Side chains at the interface of a nanobody and a DUF1488 protein

The starting design was a 116-residue nanobody set against a DUF1488 domain-containing protein from Bradyrhizobium. Nothing was tested at the bench: all structures and binding effects here are model predictions.

Target sequence: MTLTSGRFISHEYDRMIVRFSMHDGAREVPCAISTSAMDYLERGPQVRPEQREAQFTRLRDRIEARAASKYRATEFEGTPPGIVLRGIDFRP

Starting nanobody: QLQLVESGGGLVQAGGSLRLSCTASGSTEVMGWFRQGPGKEREFVAYIYVGSGITYYADSVKGRFTISRDNAKNTLYLQMNSLKSEDTAVYYCAAFIDDEDFEPVWGKGTRVTVSS

Predicted structure:
């Protein structure tokens, strides 16, 4: 059971998340990460809302690695079931 | 239980100004304004980070609208200047108590009508 990279989907302002996809073979797995988790991962100037796709791209490897670990652990959330990443997922 | 109470909506002539208010009953990390015009999906207007005071605006309102907060009153404001007919909408206050909850608290909305 191995997730591979997908694509950026959207920044959802009213939920303060970035939605992205990953794949388990041919199956698309819906994923999300909070913008606060991304800001925690990237220490720097405050990111403007329209810059969230670029921010995701810079952090992609770390974000996708954590999503894959939650997928292996079967830590699914949402409807449809997928992977949701929050600040706590990146803290020791 | 966080509650948001908006006020300040009304009828205004194009080119006019209006100030919306939203009083929060508790602590929040981010507050913002969204709006829904006739036949349109709800769209982002502006938000403010309560701690840092940093603000962001949708391109359609930049330079005309100002979001601000009075920390002593726990009240969010939206100053709307140079109003246009396309600003006609129900305006909603939104608050994020913390960033680990993906469902903001919404106010009931306040209607703004801009007549030509």
């Amino acid at each position: 059971m191995t997730l591979t990279s997908g694509r950026f989907i959207s920044h959802e302002y009213d939920r303060m998340i970035v939605r992205f996809s990953m794949h388990d073979g041919a199956r698309e797995v819906p994923c999300a990460i909070s913008t606060s988790a991304m800001d925690y991962l990237e220490r720097g100037p405050q990111v403007r809302p329209e810059q969230r796709e670029a921010q995701f791209t810079r952090l992609r490897d770390r974000i996708e690695a954590r999503a894959a670990s939650k997928y292996r652990a079967t830590e699914f959330e949402g409807t449809p079931p997928g992977i949701v990443l929050r600040g706590i997922d990146f803290r020791p | 239980q966080l509650q948001l109470v908006e006020s300040g909506g009304g009828l205004v002539q194009a080119g006019g100004s209006l100030r919306l208010s939203c009083t929060a009953s508790g602590s929040t990390e981010v507050m913002g304004w969204f709006r829904q015009g006739p036949g349109k999906e709800r769209e982002f207007v502006a938000y403010i980070y309560v701690g840092s005071g940093i603000t962001y605006y949708a391109d359609s309102v930049k330079g005309r609208f100002t979001i601000s907060r009075d920390n002593a009153k726990n009240t969010l404001y939206l100053q709307m200047n140079s109003l246009k007919s396309e600003d006609t909408a129900v305006y909603y206050c939104a608050a994020f108590i913390d960033d680990e909850d993906f469902e903001p608290v919404w106010g009931k909305g306040t209607r703004v009508t801009v007549s030509s």

Residues are numbered sequentially along each chain, without an antibody numbering scheme. The nanobody's Val30, Phe34, Phe44, Phe96, Pro104 and Trp106 gathered around a target loop running from Tyr13 to Met16. In its third binding loop, CDR3, Asp99, Glu100 and Phe102 reached a patch including target Ile17, Ser34, Ser36, Val84 and Arg86. Around CDR2, Tyr49, Ile54 and Tyr56 lay against the target stretch from Gln46 to Arg52.

1. F96H changed the phenylalanine at the base of CDR3, which rested against target Asp14, Arg15 and Met16. Predicted binding was greatly improved, and this variant became the current lead. His96 stayed against Arg15 and Met16 and formed a hydrogen bond to the Asp14 backbone, while binder Tyr49 gained contact with target Met16. A ring that can also donate a hydrogen bond probably suited this polar loop.

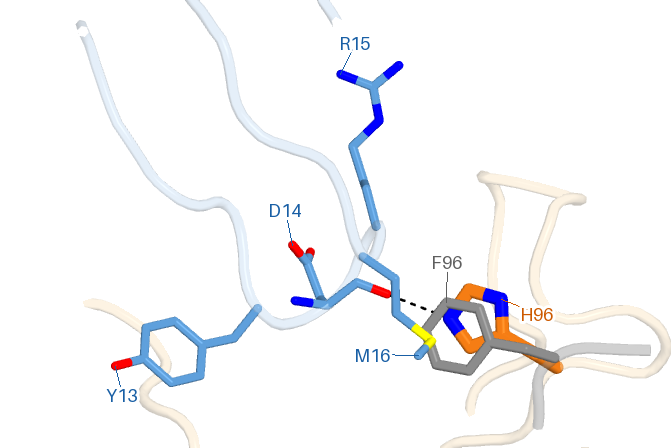
F96H, with the old side chain in gray, the new one in orange, and target Tyr13, Asp14, Arg15 and Met16 in blue. Here and below, any dashes link polar atoms that lie close in one sampled model; the text counts only contacts that most of the models share.

2. E103D shortened a CDR3 glutamate that formed a salt bridge with target Arg15. The calculation strongly disfavored it, and Glu103 stayed. The variant could not be placed reliably on the target. Since the charge was preserved, reach or loop shape may have mattered.

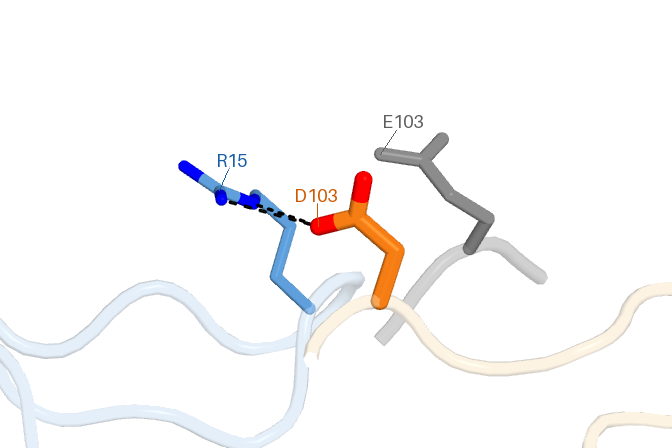
E103D beside target Arg15.

3. D99E lengthened a CDR3 aspartate that, in the current lead, only grazed target Met16 and Ser36. Predicted affinity increased, and the mutation was carried forward. Glu99 settled against Ser36, and its neighbor Glu100 gained packing against target Ser34. The extra methylene probably made the helix bearing Ser36 easier to reach.

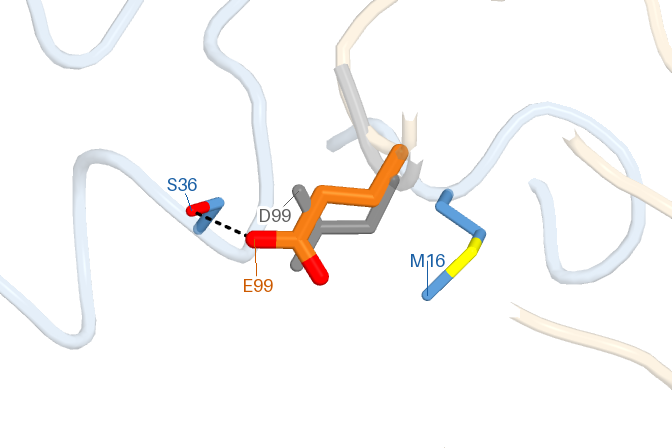
D99E with target Met16 and Ser36.

4. E99Y put an aromatic ring in place of the new glutamate lying against target Ser36. Predicted binding was reduced, so Glu99 remained. Tyr99 still touched Ser36, but binder Glu100 lost its packing against target Ser34, suggesting that the ring disturbed the adjacent part of CDR3.

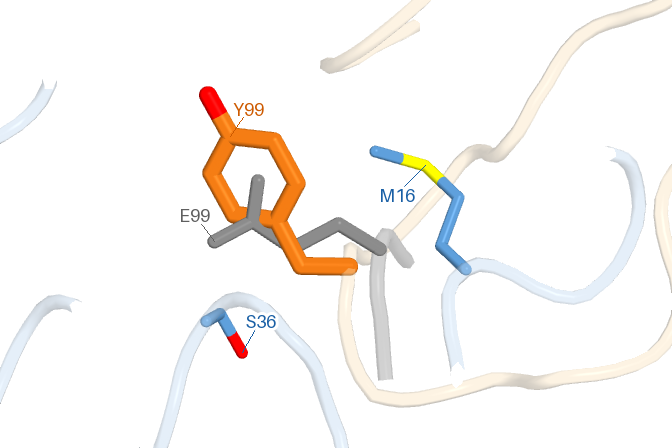
E99Y with target Met16 and Ser36.

5. E100Y replaced a glutamate that hydrogen-bonded to target Ser34 and the Gly87 backbone, lay against Ser34 and Arg86, and bonded to Arg86 through its own backbone. By the model, the variant was far less likely to bind, and it was dropped. No dependable pose emerged. A bulky, uncharged ring was plausibly a poor match for this polar site.

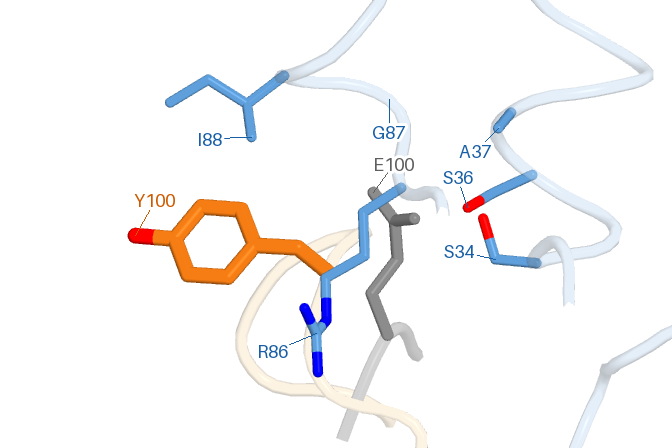
E100Y among target Ser34, Ser36, Arg86 and Gly87.

6. E100Q turned the same glutamate, with its links to target Ser34, Arg86 and Gly87, into an amide. This was predicted to be highly deleterious, and the current lead stood. The model found no convincing arrangement of the complex. Glutamine is nearly the size of glutamate, so the result pointed to a need for the carboxylate itself.

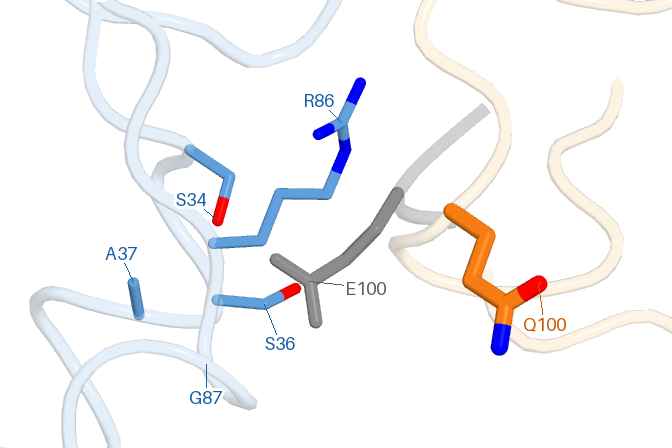
E100Q among target Ser34, Ser36, Arg86 and Gly87.

7. E103K reversed the charge of binder Glu103, which by now only brushed target Arg15. Predicted affinity decreased sharply, and the mutation was discarded. The pose was too uncertain to read. Repulsion from Arg15 was a possible cause, although step 2 suggested that charge was not the only requirement here.

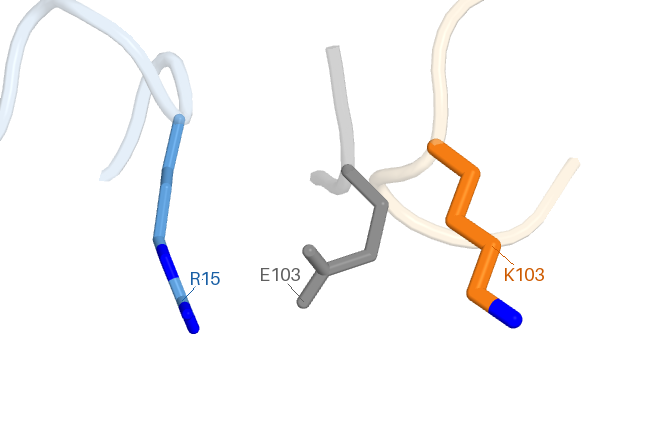
E103K beside target Arg15.

8. E100D and F102M came together in CDR3. Glu100 had engaged target Ser34, Arg86 and Gly87, while Phe102 had covered target Arg15, Ile17, Ser34, Val84 and Arg86. The calculation favored the pair, and both entered the current lead. Asp100 kept the hydrogen bonds to Ser34 and Gly87 and added one to target Ser36, though the backbone bond to Arg86 went. Met102 lay on Ile17, Ser34 and Val84, with its backbone bonded to Arg15. Farther off, binder Tyr49 gained hydrogen bonds to target Gln46 and Arg52. A shorter acid and a flexible hydrophobic side chain may have seated the loop better, but neither could be credited alone.

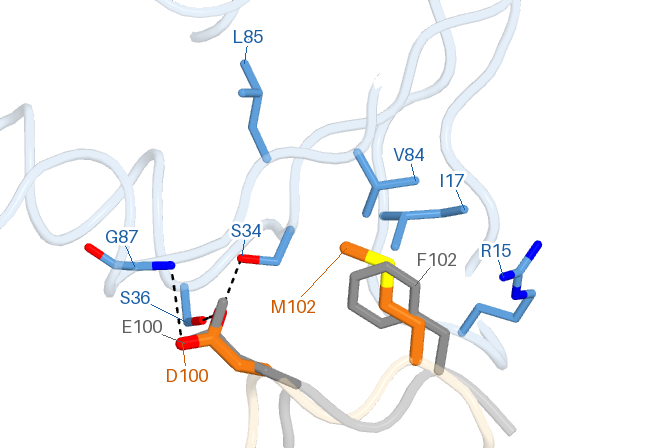
E100D and F102M with target Arg15, Ile17, Ser34, Ser36, Val84 and Gly87.

9. Y56S removed a ring at the edge of CDR2 that lay across target Gln46, Arg48 and Pro49. The model rated this variant less likely to bind, and Tyr56 was retained. Ser56 reached only Pro49, binder Tyr49 lost its hydrogen bond to target Arg52, and binder Asp59 came near the similarly charged target Glu50. Serine was probably too small to cover this surface.

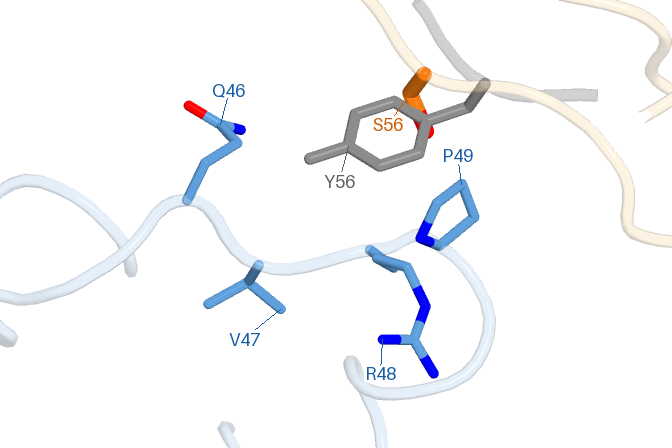
Y56S against target Gln46, Val47, Arg48 and Pro49.

10. P104N exchanged the proline late in CDR3, which nestled against target Asp14 and Arg15, for asparagine. Predicted binding was greatly reduced, leaving the current lead in place. There was no trustworthy pose to inspect, but proline restricts the backbone and may have held the loop in a shape that fitted the target.

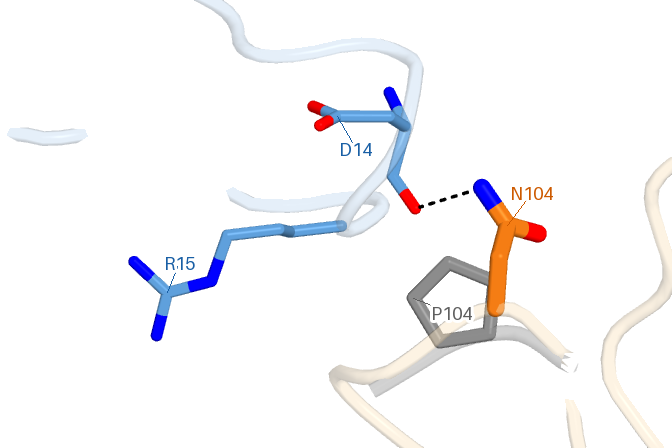
P104N beside target Asp14 and Arg15.

11. P104G put glycine at the same spot next to target Asp14 and Arg15. It was strongly disfavored by the calculation, and Pro104 stayed. Gly104 made no lasting contact, and Arg15 lost both its hydrogen bond to the binder's Met102 backbone and its salt bridge to Glu103. Together with step 10, this suggested that the proline both supplied packing and positioned its neighbors.

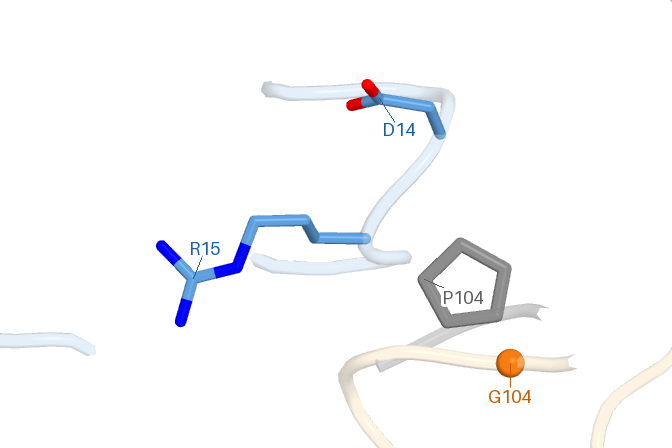
P104G beside target Asp14 and Arg15.

12. D100F and M102V replaced the aspartate bonded to target Ser34, Ser36 and Gly87 and the methionine resting on target Ile17, Ser34 and Val84. Predicted affinity decreased steeply, and neither was kept. The model could not settle on a pose. Losing the carboxylate was a plausible cause, given steps 5 and 6, but the short, branched valine may also have contributed.

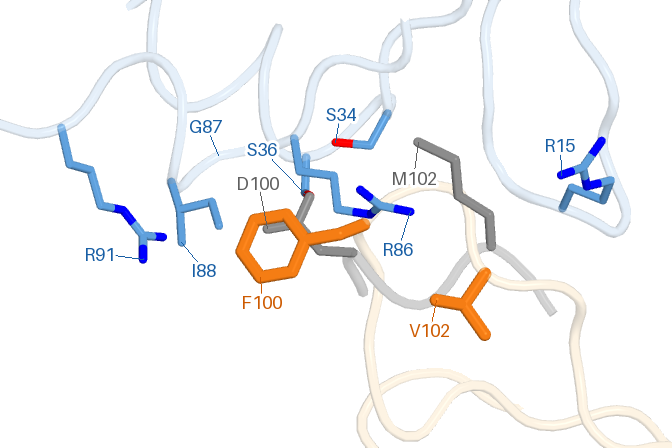
D100F and M102V laid onto the earlier design's pose, with target Arg15, Ser34, Ser36, Arg86 and Gly87.

13. Y49R altered a CDR2 tyrosine that touched target Met16 and Gln46 and hydrogen-bonded to Gln46 and Arg52. The mutation was predicted to be deleterious and was left behind. Arg49 formed a salt bridge with target Asp39, but gave up the tyrosine's contacts and brought positive charge close to Arg52. The new ion pair apparently did not repay those costs.

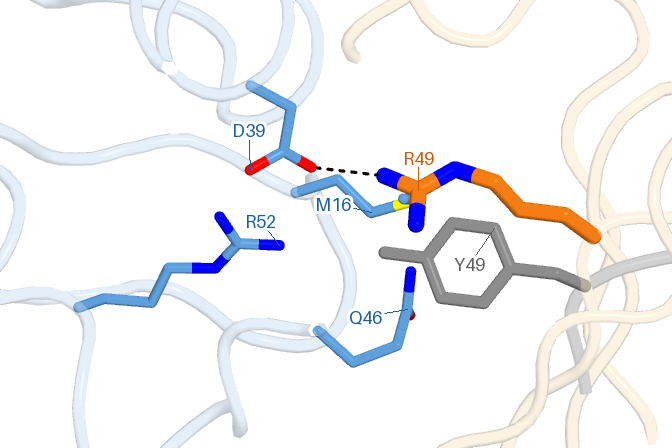
Y49R with target Met16, Asp39, Gln46 and Arg52.

14. E99A and M102F trimmed the glutamate against target Ser36 and restored phenylalanine where methionine met target Ile17, Ser34 and Val84. Predicted binding was reduced, and the current lead held. Ala99 scarcely reached Ser36. Phe102 kept the packing and added target Ala32, but lacked the backbone hydrogen bond to target Arg15. Binder Tyr49 also let go of target Gln46. Either mutation could have been responsible.

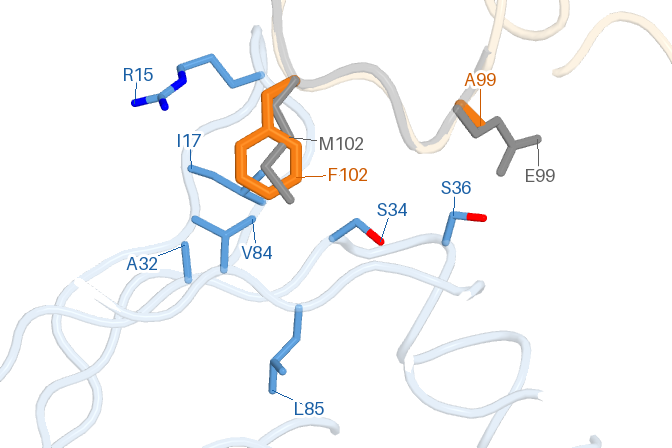
E99A and M102F with target Arg15, Ile17, Ala32, Ser34, Ser36 and Val84.

15. Y56I and E103W changed the tyrosine spanning target Gln46, Arg48 and Pro49 and the glutamate that was again salt-bridged to target Arg15. The calculation disfavored the combination, which was set aside. Ile56 missed Arg48, and Trp103 leaned on Arg15 with no ion pair. Both losses may have counted. The decline was milder than with aspartate or lysine at 103, perhaps because an indole can lie favorably against arginine.

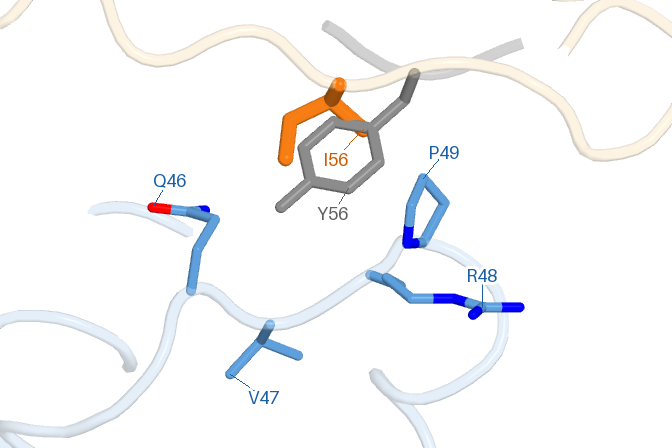
Y56I against target Gln46, Val47, Arg48 and Pro49.

16. D100E and M102W enlarged both the acid bonded to target Ser34, Ser36 and Gly87 and the methionine over target Ile17, Ser34 and Val84. The variant was much less likely to bind, by the model, and was not adopted. Glu100 preserved the aspartate's contacts. Trp102 touched target Arg15, Ile17, Ala32 and Val84, but lost Ser34 and the backbone bond to Arg15, while binder Tyr49 lost its bonds to target Gln46 and Arg52. The large indole may have shifted the nanobody, though it was not tested alone.

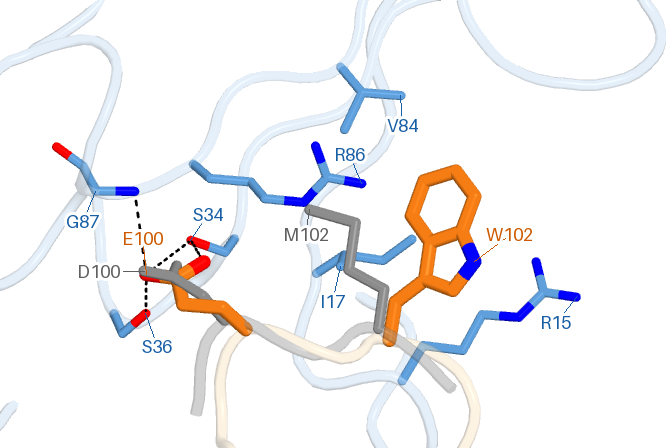
D100E and M102W with target Arg15, Ile17, Ser34, Ser36, Val84 and Gly87.

17. D101S and M102F replaced a CDR3 aspartate in faint contact with target Arg15 and the methionine on target Ile17, Ser34 and Val84. The pair was predicted to be highly deleterious, so the current lead remained. Ser101 also just skimmed Arg15. Phe102 added contact with target Arg86 but lost the backbone bond to Arg15, and binder Tyr49 parted from target Gln46. Similar losses cost less in step 14, so the contacts did not explain the size of this drop.

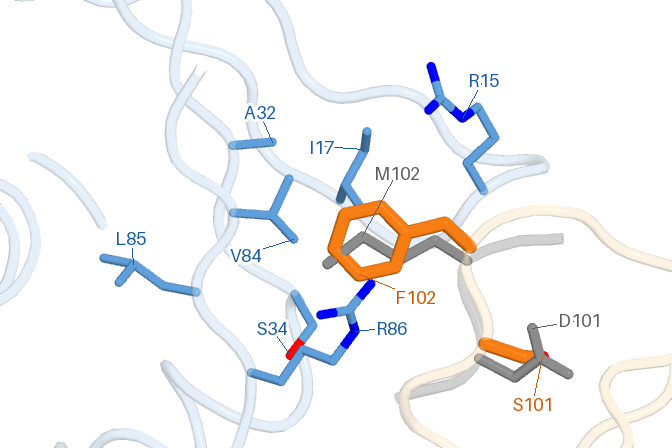
D101S and M102F with target Arg15, Ile17, Ser34, Val84 and Arg86.

18. Y49W placed a larger ring where the binder's tyrosine met target Met16 and hydrogen-bonded to target Gln46 and Arg52. Predicted affinity decreased, and Tyr49 was kept. Trp49 still lay against Met16 and Gln46 but made no hydrogen bonds to the target, and binder Tyr47 lost touch with target Pro49. As in step 13, tyrosine's combination of ring and hydroxyl seemed the better fit.

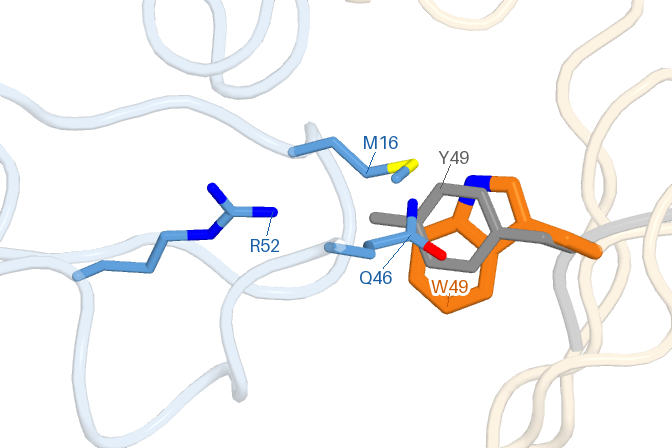
Y49W with target Met16, Gln46 and Arg52.

The best design overall was the lead from step 8, carrying F96H, D99E, E100D and F102M. Its predicted binding was greatly improved over the start, although the model had only moderate confidence in the interface.

Final nanobody: QLQLVESGGGLVQAGGSLRLSCTASGSTEVMGWFRQGPGKEREFVAYIYVGSGITYYADSVKGRFTISRDNAKNTLYLQMNSLKSEDTAVYYCAAHIDEDDMEPVWGKGTRVTVSS

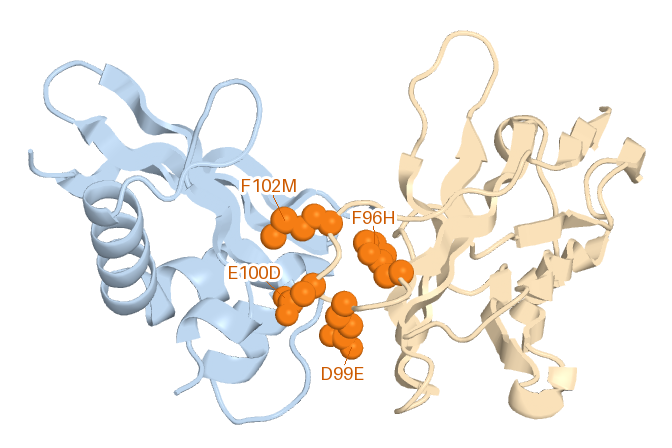
The final complex, with the target in pale blue, the nanobody in pale orange and the side chains that differ from the start as orange spheres.

For this target, the predictions favored a CDR3 that combined a defined shape with well-placed polar groups. Against the target's Asp14 and Arg15, that meant a hydrogen-bonding histidine at binder position 96, glutamate at 103 and proline at 104. Near target Ser34, Ser36 and Gly87, it meant glutamate at 99 and a carboxylate at 100. The preferred pairing was Asp100 with a flexible Met102 over target Ile17 and Val84, though their separate contributions remained unresolved. Around CDR2, tyrosines were favored at 49, for hydrogen bonds to target Gln46 and Arg52, and at 56, for covering target Gln46, Arg48 and Pro49.

The predictions argued against an uncharged residue at binder position 100, a shorter acid or a positive charge at 103, and giving up the proline or either of those tyrosines. Paired changes that replaced Met102 with an aromatic ring or valine were also disfavored. A new contact, even a salt bridge, did not ensure better predicted binding when existing hydrogen bonds were lost along the way.